An isoleucine on an exposed strand of the Prevent-host-death protein from Actinomycetes lay at the centre of this site, where a 74-residue minibinder met both its backbone and its side chain. All structures and binding effects described here came from computation rather than experiment.

Target sequence: MAAVVQGIIEVRSLLGGPPVIVGGLAVLSRLSNPHRATVDLDLVDRLLGDIPQLEVLRSANGAEPVEPAAVLLPTPYGSVKVDVLEVRQIEIDHPSDDPGDRLHASAHAWANDTASDMTIAVIRAHGNLVEVTTPVAEPGPLIAMKLQAVMNRSGDKQGTDLLDIVHLALDAATRPAAMAQISSVDIAVARDIALHVNLWFKERREQSLQRIRAAGDRDIAADDFDLVAELLTDATDHQR

Starting binder: MTEEEKEEEELMEELEEIAEKIEEKYGLTLVVDEDFDFELIDEDGERLPPADYKPKILPDGIEIFLIINIPIPN

The two are predicted to dock like this:
């Protein structure tokens, strides 16, 4: 965890401003009872600055490009893999005909634009305290991002994404905010969210449950999974 | 002293050092029970909710991961 938190500090220094945290670290930070840890640092970039964040990170001393959207960044506590999720304004202004591509653009922009500050620290007996304050994605946007991410994945990554959705939708610290946030989105975004909820929680229910069970330390009860489907379906129903 | 007793003593020494750092930096009191469950208590004696911290015990020592929702002094 020290490398991940120090990675945020290094990214903040390189970018000249606080990065917006998404993905597994954002999920871990928002839940009152987290179900998993993370070793990766996931950022979102609206591409509104002079230089894309990924290009800034690639030019850092000792940085190693490891994937088209990821850089391995050295820190005093070890290297951290930094993934940058990008959204272009053109994707928002001229929405795709594909509902998955539309949700990608709207969910990532929403996550970036509504992220709120959290202070994240790691403390050990030996060594310095590592602390940073940075914007972290809200639960509603995280659910929307995860719903889209499941579309083109298989194996444990699908299970992990679905499990994150279940925990964000049911956790006492995140459930009220997640439902209120999803209920507040534009009707076009709500329809795209509802479409993905129907796909993964109704049409592919049994497959989704099998993927969650393979990814989790504990089985999620089928009744809890079905409750999430009902909550998310209700939250996207703007006619109420 | 058994090997288990030596390990427990080293663990308690680490916890004391960590508790000193938390108190110095945040003004919070770290309380550890018999099962190594951690509680943080603020300046007013109120227990922080579980979402405000995530303690972890690692093979090479104790690491406490905090999510902090309170004002940080200095």
């Amino acid at each position: 965890m020290a490398a991940v938190v120090q990675g945020i500090i290094e990214v903040r220094s390189l970018l000249g401003g606080p990065p917006v945290i998404v993905g597994g670290l954002a999920v871990l930070s928002r839940l009152s009872n987290p179900h998993r840890a993370t070793v990766d640092l996931d950022l979102v970039d609206r591409l509104l600055g002079d230089i894309p964040q990924l290009e800034v990170l690639r030019s850092a001393n000792g940085a190693e490009p490891v994937e088209p959207a990821a850089v391995l960044l050295p820190t005093p506590y070890g290297s951290v893999k930094v993934d940058v999720l990008e959204v272009r304004q053109i994707e928002i202004d001229h929405p795709s005909d594909d509902p998955g591509d539309r949700l990608h653009a709207s969910a990532h922009a929403w996550a970036n634009d509504t992220a709120s500050d959290m202070t994240i620290a790691v403390i050990r007996a030996h060594g310095n305290l590592v602390e940073v304050t940075t914007p972290v994605a809200e639960p509603g946007p995280l659910i929307a991002m995860k719903l889209q991410a499941v579309m083109n994945r298989s194996g444990d990554k699908q299970g992990t994404d679905l499990l994150d959705i279940v925990h964000l939708a049911l956790d006492a610290a995140t459930r009220p905010a997640a439902m209120a946030q999803i209920s507040s989105v534009d009707i076009a975004v709500a329809r795209d969210i509802a479409l993905h909820v129907n796909l993964w929680f109704k049409e592919r229910r049994e497959q989704s449950l099998q993927r969650i069970r393979a990814a989790g330390d504990r089985d999620i009860a089928a009744d809890d999974f079905d409750l999430v489907a009902e909550l998310l379906t209700d939250a996207t129903d703007h006619q109420r | 002293m058994t090997e288990e007793e030596k390990e427990e003593e080293e663990l308690m020494e680490e916890l004391e050092e960590i508790a000193e750092k938390i108190e110095e930096k945040y003004g919070l009191t770290l309380v550890v029970d018999e099962d190594f469950d951690f509680e943080l208590i603020d300046e007013d004696g109120e227990r922080l909710p579980p979402a405000d911290y995530k303690p972890k015990i690692l093979p090479d020592g104790i690491e406490i991961f905090l999510i902090i929702n309170i004002p940080i002094p200095n």

That isoleucine was target I123. The binder's fourth strand ran alongside it, with I64, L66 and I68 forming backbone hydrogen bonds to target I123, A121 and T119, respectively. The binder's first helix covered the target's I123 side chain with I18, K21 and I22. Each variant was compared with the reference, meaning the best design up to that point.

I64->L left predicted binding about the same. Either side chain allowed the backbone hydrogen bond to target I123, as expected for a contact made by main-chain atoms.

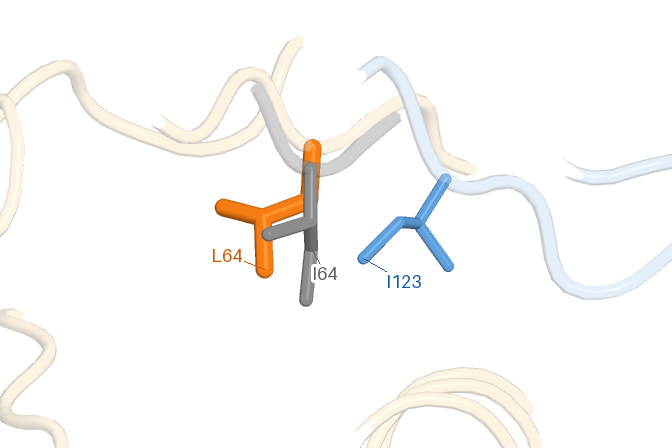
I64->L beside target I123, with the old side chain in gray, the new one in orange and the target in blue. Here and below, any dashes link polar atoms that lie close in one sampled model; a bond that most other predictions lack is treated as absent in the text.

E63->R was predicted to impair binding. The glutamate had rested against target V122 and formed a salt bridge with target R124. The variant could not be placed reliably, but turning an attractive pair into two neighbouring positive charges was a likely cause.

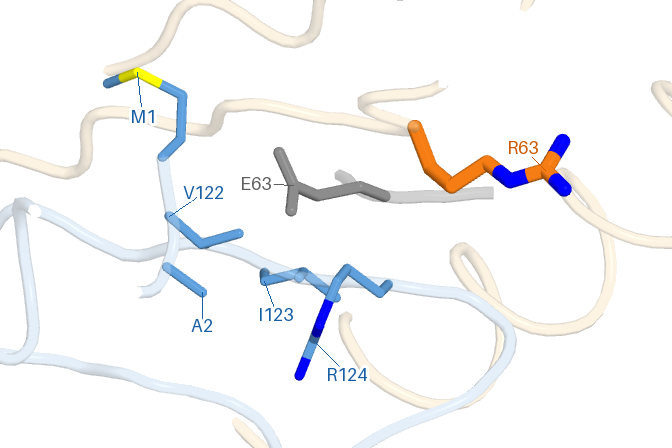
E63->R with target M1, A2, V122, I123 and R124.

A51->N/K54->V scored level with the reference. On the binder's third strand, position 51 only grazed the target loop around S32 in either form, and the short valine lost the lysine's contact with target P34. A salt bridge appeared between binder D60 and target R124, with no net benefit.

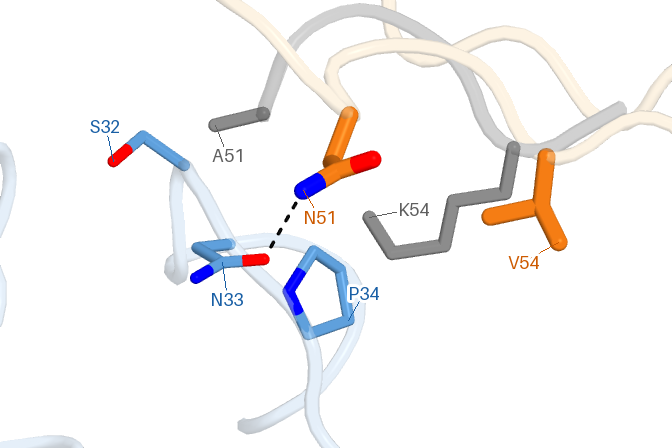
A51->N/K54->V near target S32, N33 and P34, with the old binder laid onto the new pose.

E17->I/I18->W gave a poorer predicted binder. Both original helix residues had touched target A125, and I18 also fitted against target I123 and R124. No dependable model of the complex emerged. Tryptophan may have been too bulky there, although the two swaps were not tested separately.

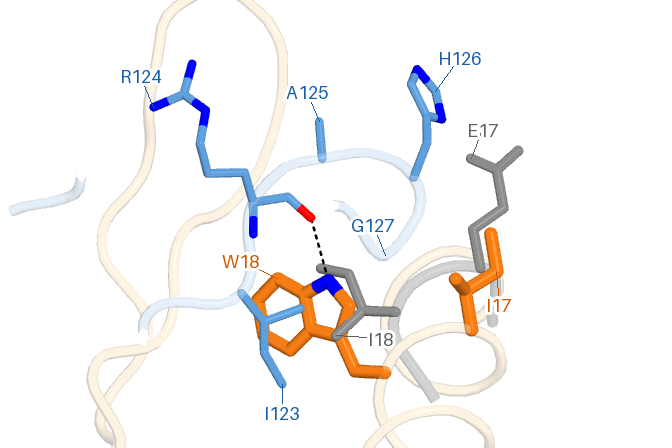
E17->I/I18->W facing target residues I123 through G127.

For I68->F, the predicted effect was neutral. The ring added side-chain contact with target T119 while the backbone hydrogen bond held, and binder E63 reached target M1. This end of the strand seemed to have room for an aromatic group, so I68 was replaceable, but it stayed for now.

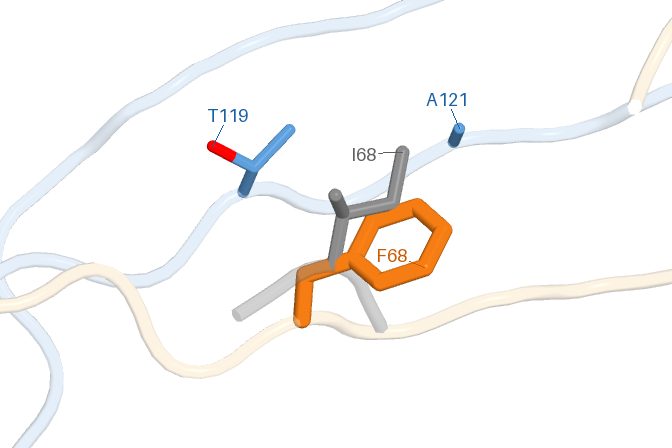
I68->F beside target T119 and A121.

K21->V made little difference to predicted binding. Valine still touched target I123 but could not supply the lysine's hydrogen bonds to the backbone of target R124, A125 and G127. Among other shifts, binder E17 gained a hydrogen bond to the backbone of target H126, which may have compensated.

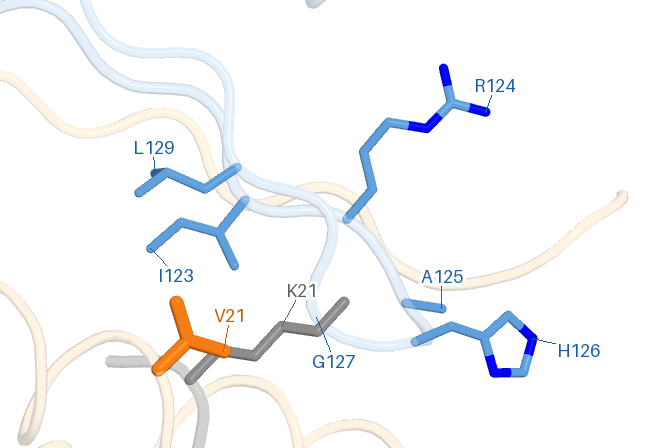
K21->V with target I123 through G127 and L129.

K25->R/F65->V brought a predicted gain and became the reference. On the helix, arginine kept the lysine's contact with target L129 and added a salt bridge to target E131, a good partner for its guanidinium group. On the strand, phenylalanine had touched target M1, V5, L28, I120 and V122, whereas valine reached only M1. Binder Y26 also lost contact with target L129. The salt bridge and valine's preference for strands could each have outweighed the lost packing, so neither swap could be credited alone.

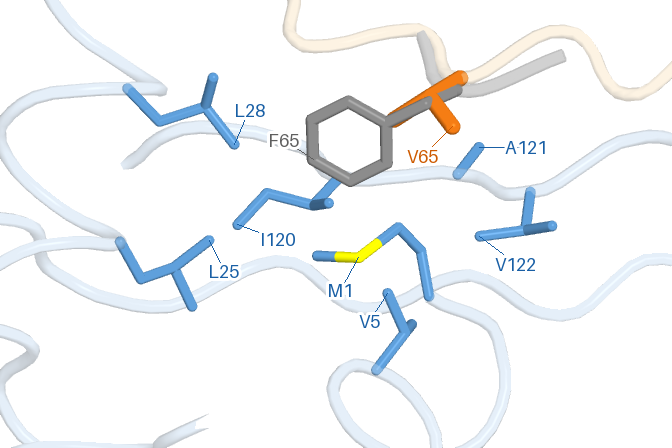
F65->V with target M1, V5, L25, L28, I120, A121 and V122.

I62->S caused a large predicted loss. The isoleucine, on the fourth strand, had only brushed target I123, R124 and A125, and the variant had no reliable placement. Such light contacts did not explain the drop. Perhaps a hydrophobic side chain was needed here to support the binder's own fold.

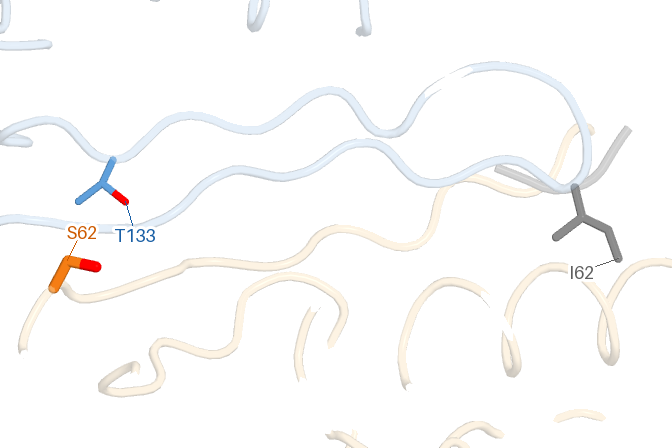
I62->S with target T133, the variant laid onto the earlier design's pose.

D52->S scored above the reference and was carried forward. Neither residue at this third-strand position touched the target consistently, although binder I72 now met target T119. With no direct contact to explain it, the benefit may have come from removing a negative charge or an aspartate poorly suited to a strand.

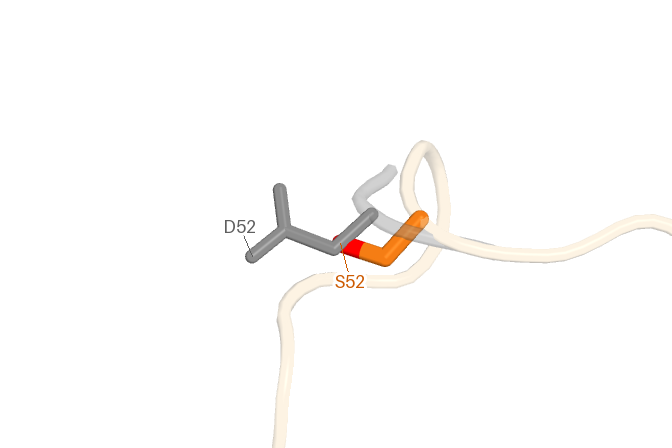
D52->S, with no target residue close enough to be drawn.

The predicted effect of L66->F/I67->L was negative. F66 kept the backbone bond to target A121 but lost the leucine's side-chain contact with target I123. L67 retained target S29 and I120, exchanging M118 for L25 and L28. Binder V65 gained target V122, while binder I68 and I72 lost their packing against target T119. Together the swaps seemed to loosen the fit along the paired strands.

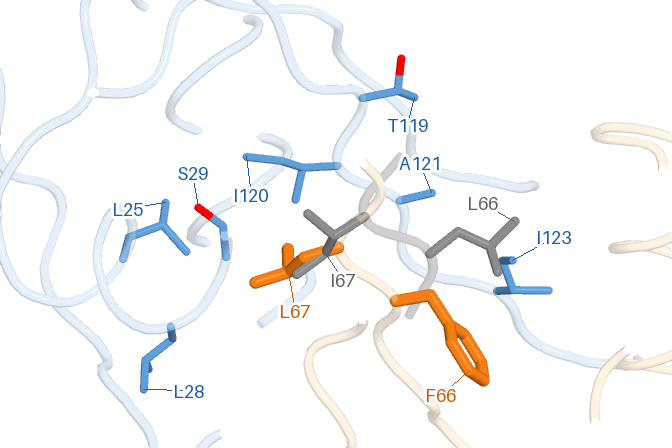
L66->F/I67->L with target L25, L28, S29, T119, I120, A121 and I123.

I22->T/L58->R scored below the reference. The smaller, polar threonine hardly reached target I123, which the helix isoleucine had covered. On the third strand, arginine lost the leucine's faint contact with target R124, and binder I72 again left target T119. Poorer burial of I123 or repulsion from R124 could have been responsible.

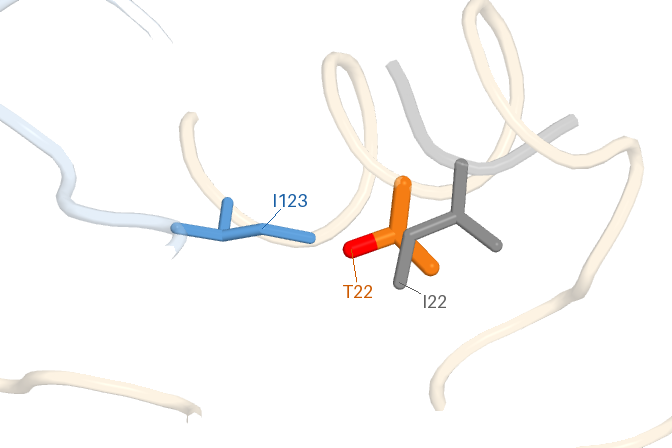
I22->T beside target I123.

I68->F/I70->E was predicted to improve binding, and both swaps entered the reference. Position 68 kept its backbone bond and side-chain contact with target T119, which loop position 70 only skimmed before and after. Binder Y26 regained target L129, while binder I67 lost target M118. Since I68->F had been neutral alone, the glutamate may have helped by replacing an exposed hydrophobic group, but that earlier test used a different reference.

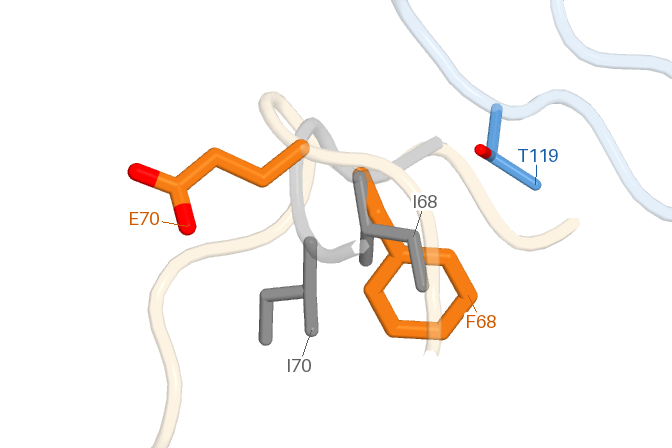
I68->F/I70->E near target T119.

With I64->V, predicted binding held steady. The backbone bond to target I123 persisted, as it had with leucine, suggesting that the exact aliphatic side chain mattered little.

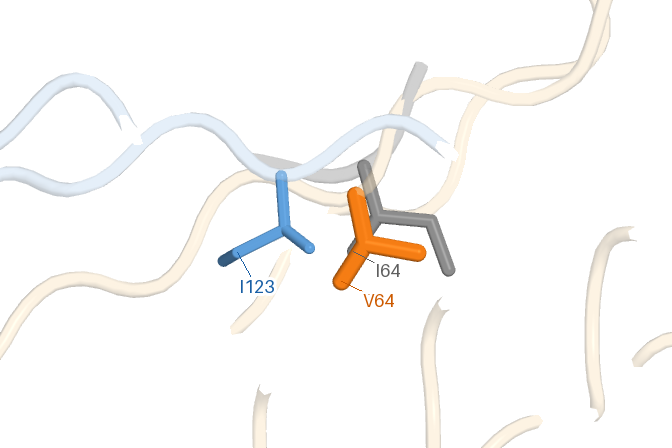
I64->V beside target I123.

Y26->V produced a predicted loss. This helix tyrosine had lain against target A121, L129 and E131 and hydrogen-bonded to E131. Valine, lacking both the reach and the hydroxyl, kept none of these contacts. A new hydrogen bond from binder E70 to target T119, involving the backbone, apparently did not make up for them.

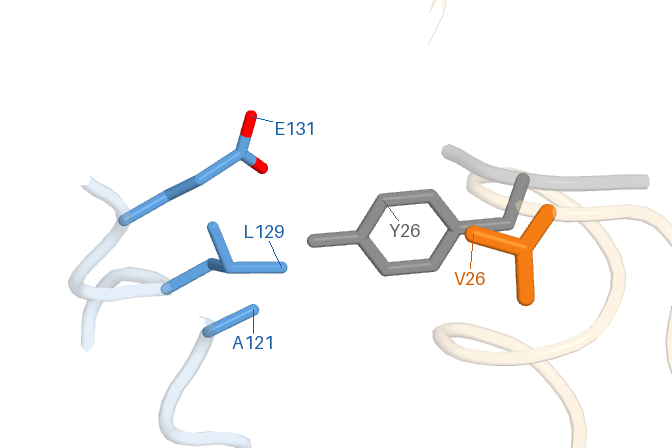
Y26->V with target A121, L129 and E131.

D60->E/I62->L scored about even with the reference. In the binder loop, glutamate gave up the aspartate's marginal contact with target R124, while leucine brushed target I123, R124 and A125 as isoleucine had. Tolerance of leucine but not serine supported the idea that position 62 needed hydrophobic bulk.

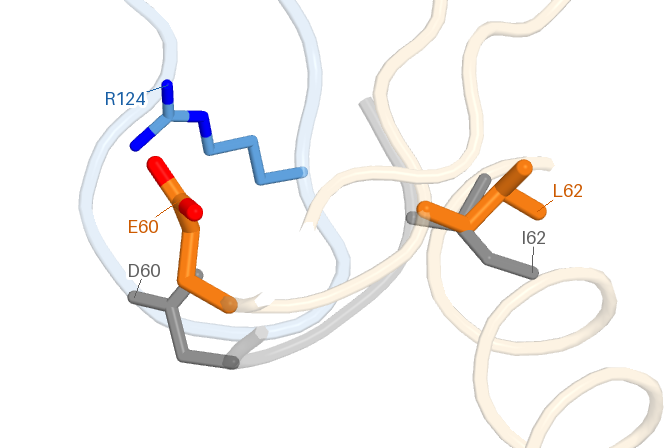
D60->E/I62->L near target R124.

S52->I/I64->V was neither a better nor a poorer predicted binder. Isoleucine lost a slight touch that the serine had by then made with target P34, and V64 kept its backbone bond to target I123. Because I64->V was also neutral alone, the earlier gain at position 52 probably owed more to losing aspartate than to acquiring serine.

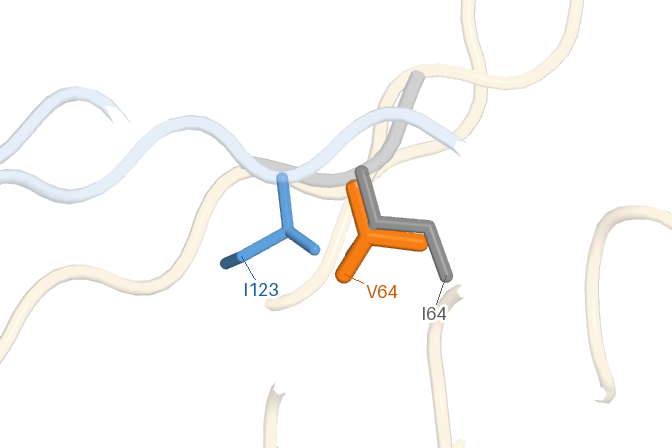
I64->V next to target I123.

K54->F gave a predicted gain and was kept. The lysine no longer had a lasting target contact in the reference, whereas the ring settled against target L28 and P34. Aromatic rings pack well against leucine and proline, and the valine tried earlier was probably too short to reach them. Binder S52 also gained contact with target S32, and binder E63 and E70 formed hydrogen bonds involving the backbone with target M1 and T119, respectively.

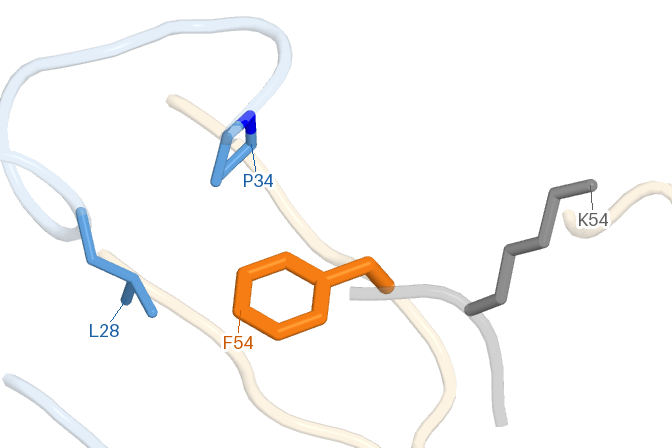
K54->F with target L28 and P34.

That variant was the best overall. It carried K25->R/D52->S/K54->F/F65->V/I68->F/I70->E and scored far above the starting binder, with a confidently modelled interface.

Final binder: MTEEEKEEEELMEELEEIAEKIEERYGLTLVVDEDFDFELIDEDGERLPPASYFPKILPDGIEIVLIFNEPIPN

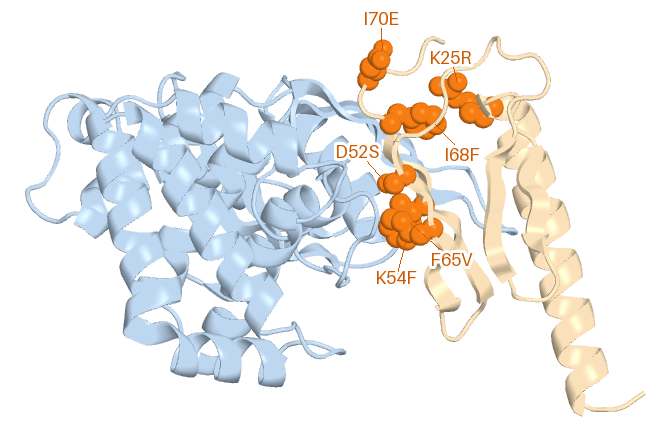
The final complex, with the target in pale blue, the binder in pale orange and side chains that differ from the start as orange spheres.

For this target, the predictions favored a binder strand pairing through positions 64, 66 and 68 with target I123, A121 and T119, while aliphatic binder residues I18, I22 and L66 covered the I123 side chain. Around that core, they favored glutamate at binder position 63 for target R124, tyrosine at 26 for target L129 and E131, and phenylalanine at 54 for target L28 and P34. Arginine at 25, facing target E131, was favored together with valine at 65, as was glutamate at 70 together with phenylalanine at 68. Binder position 62 appeared to need a hydrophobic residue and 52 an uncharged one, whereas 64 accepted isoleucine, leucine or valine.

The predictions argued against a positive charge at binder position 63, serine at 62 and valine at 26. They also disfavored the variants with a bulky ring at 18 or 66 or a threonine at 22, all next to target I123, although each of those swaps came with a second one that may have shared in the loss.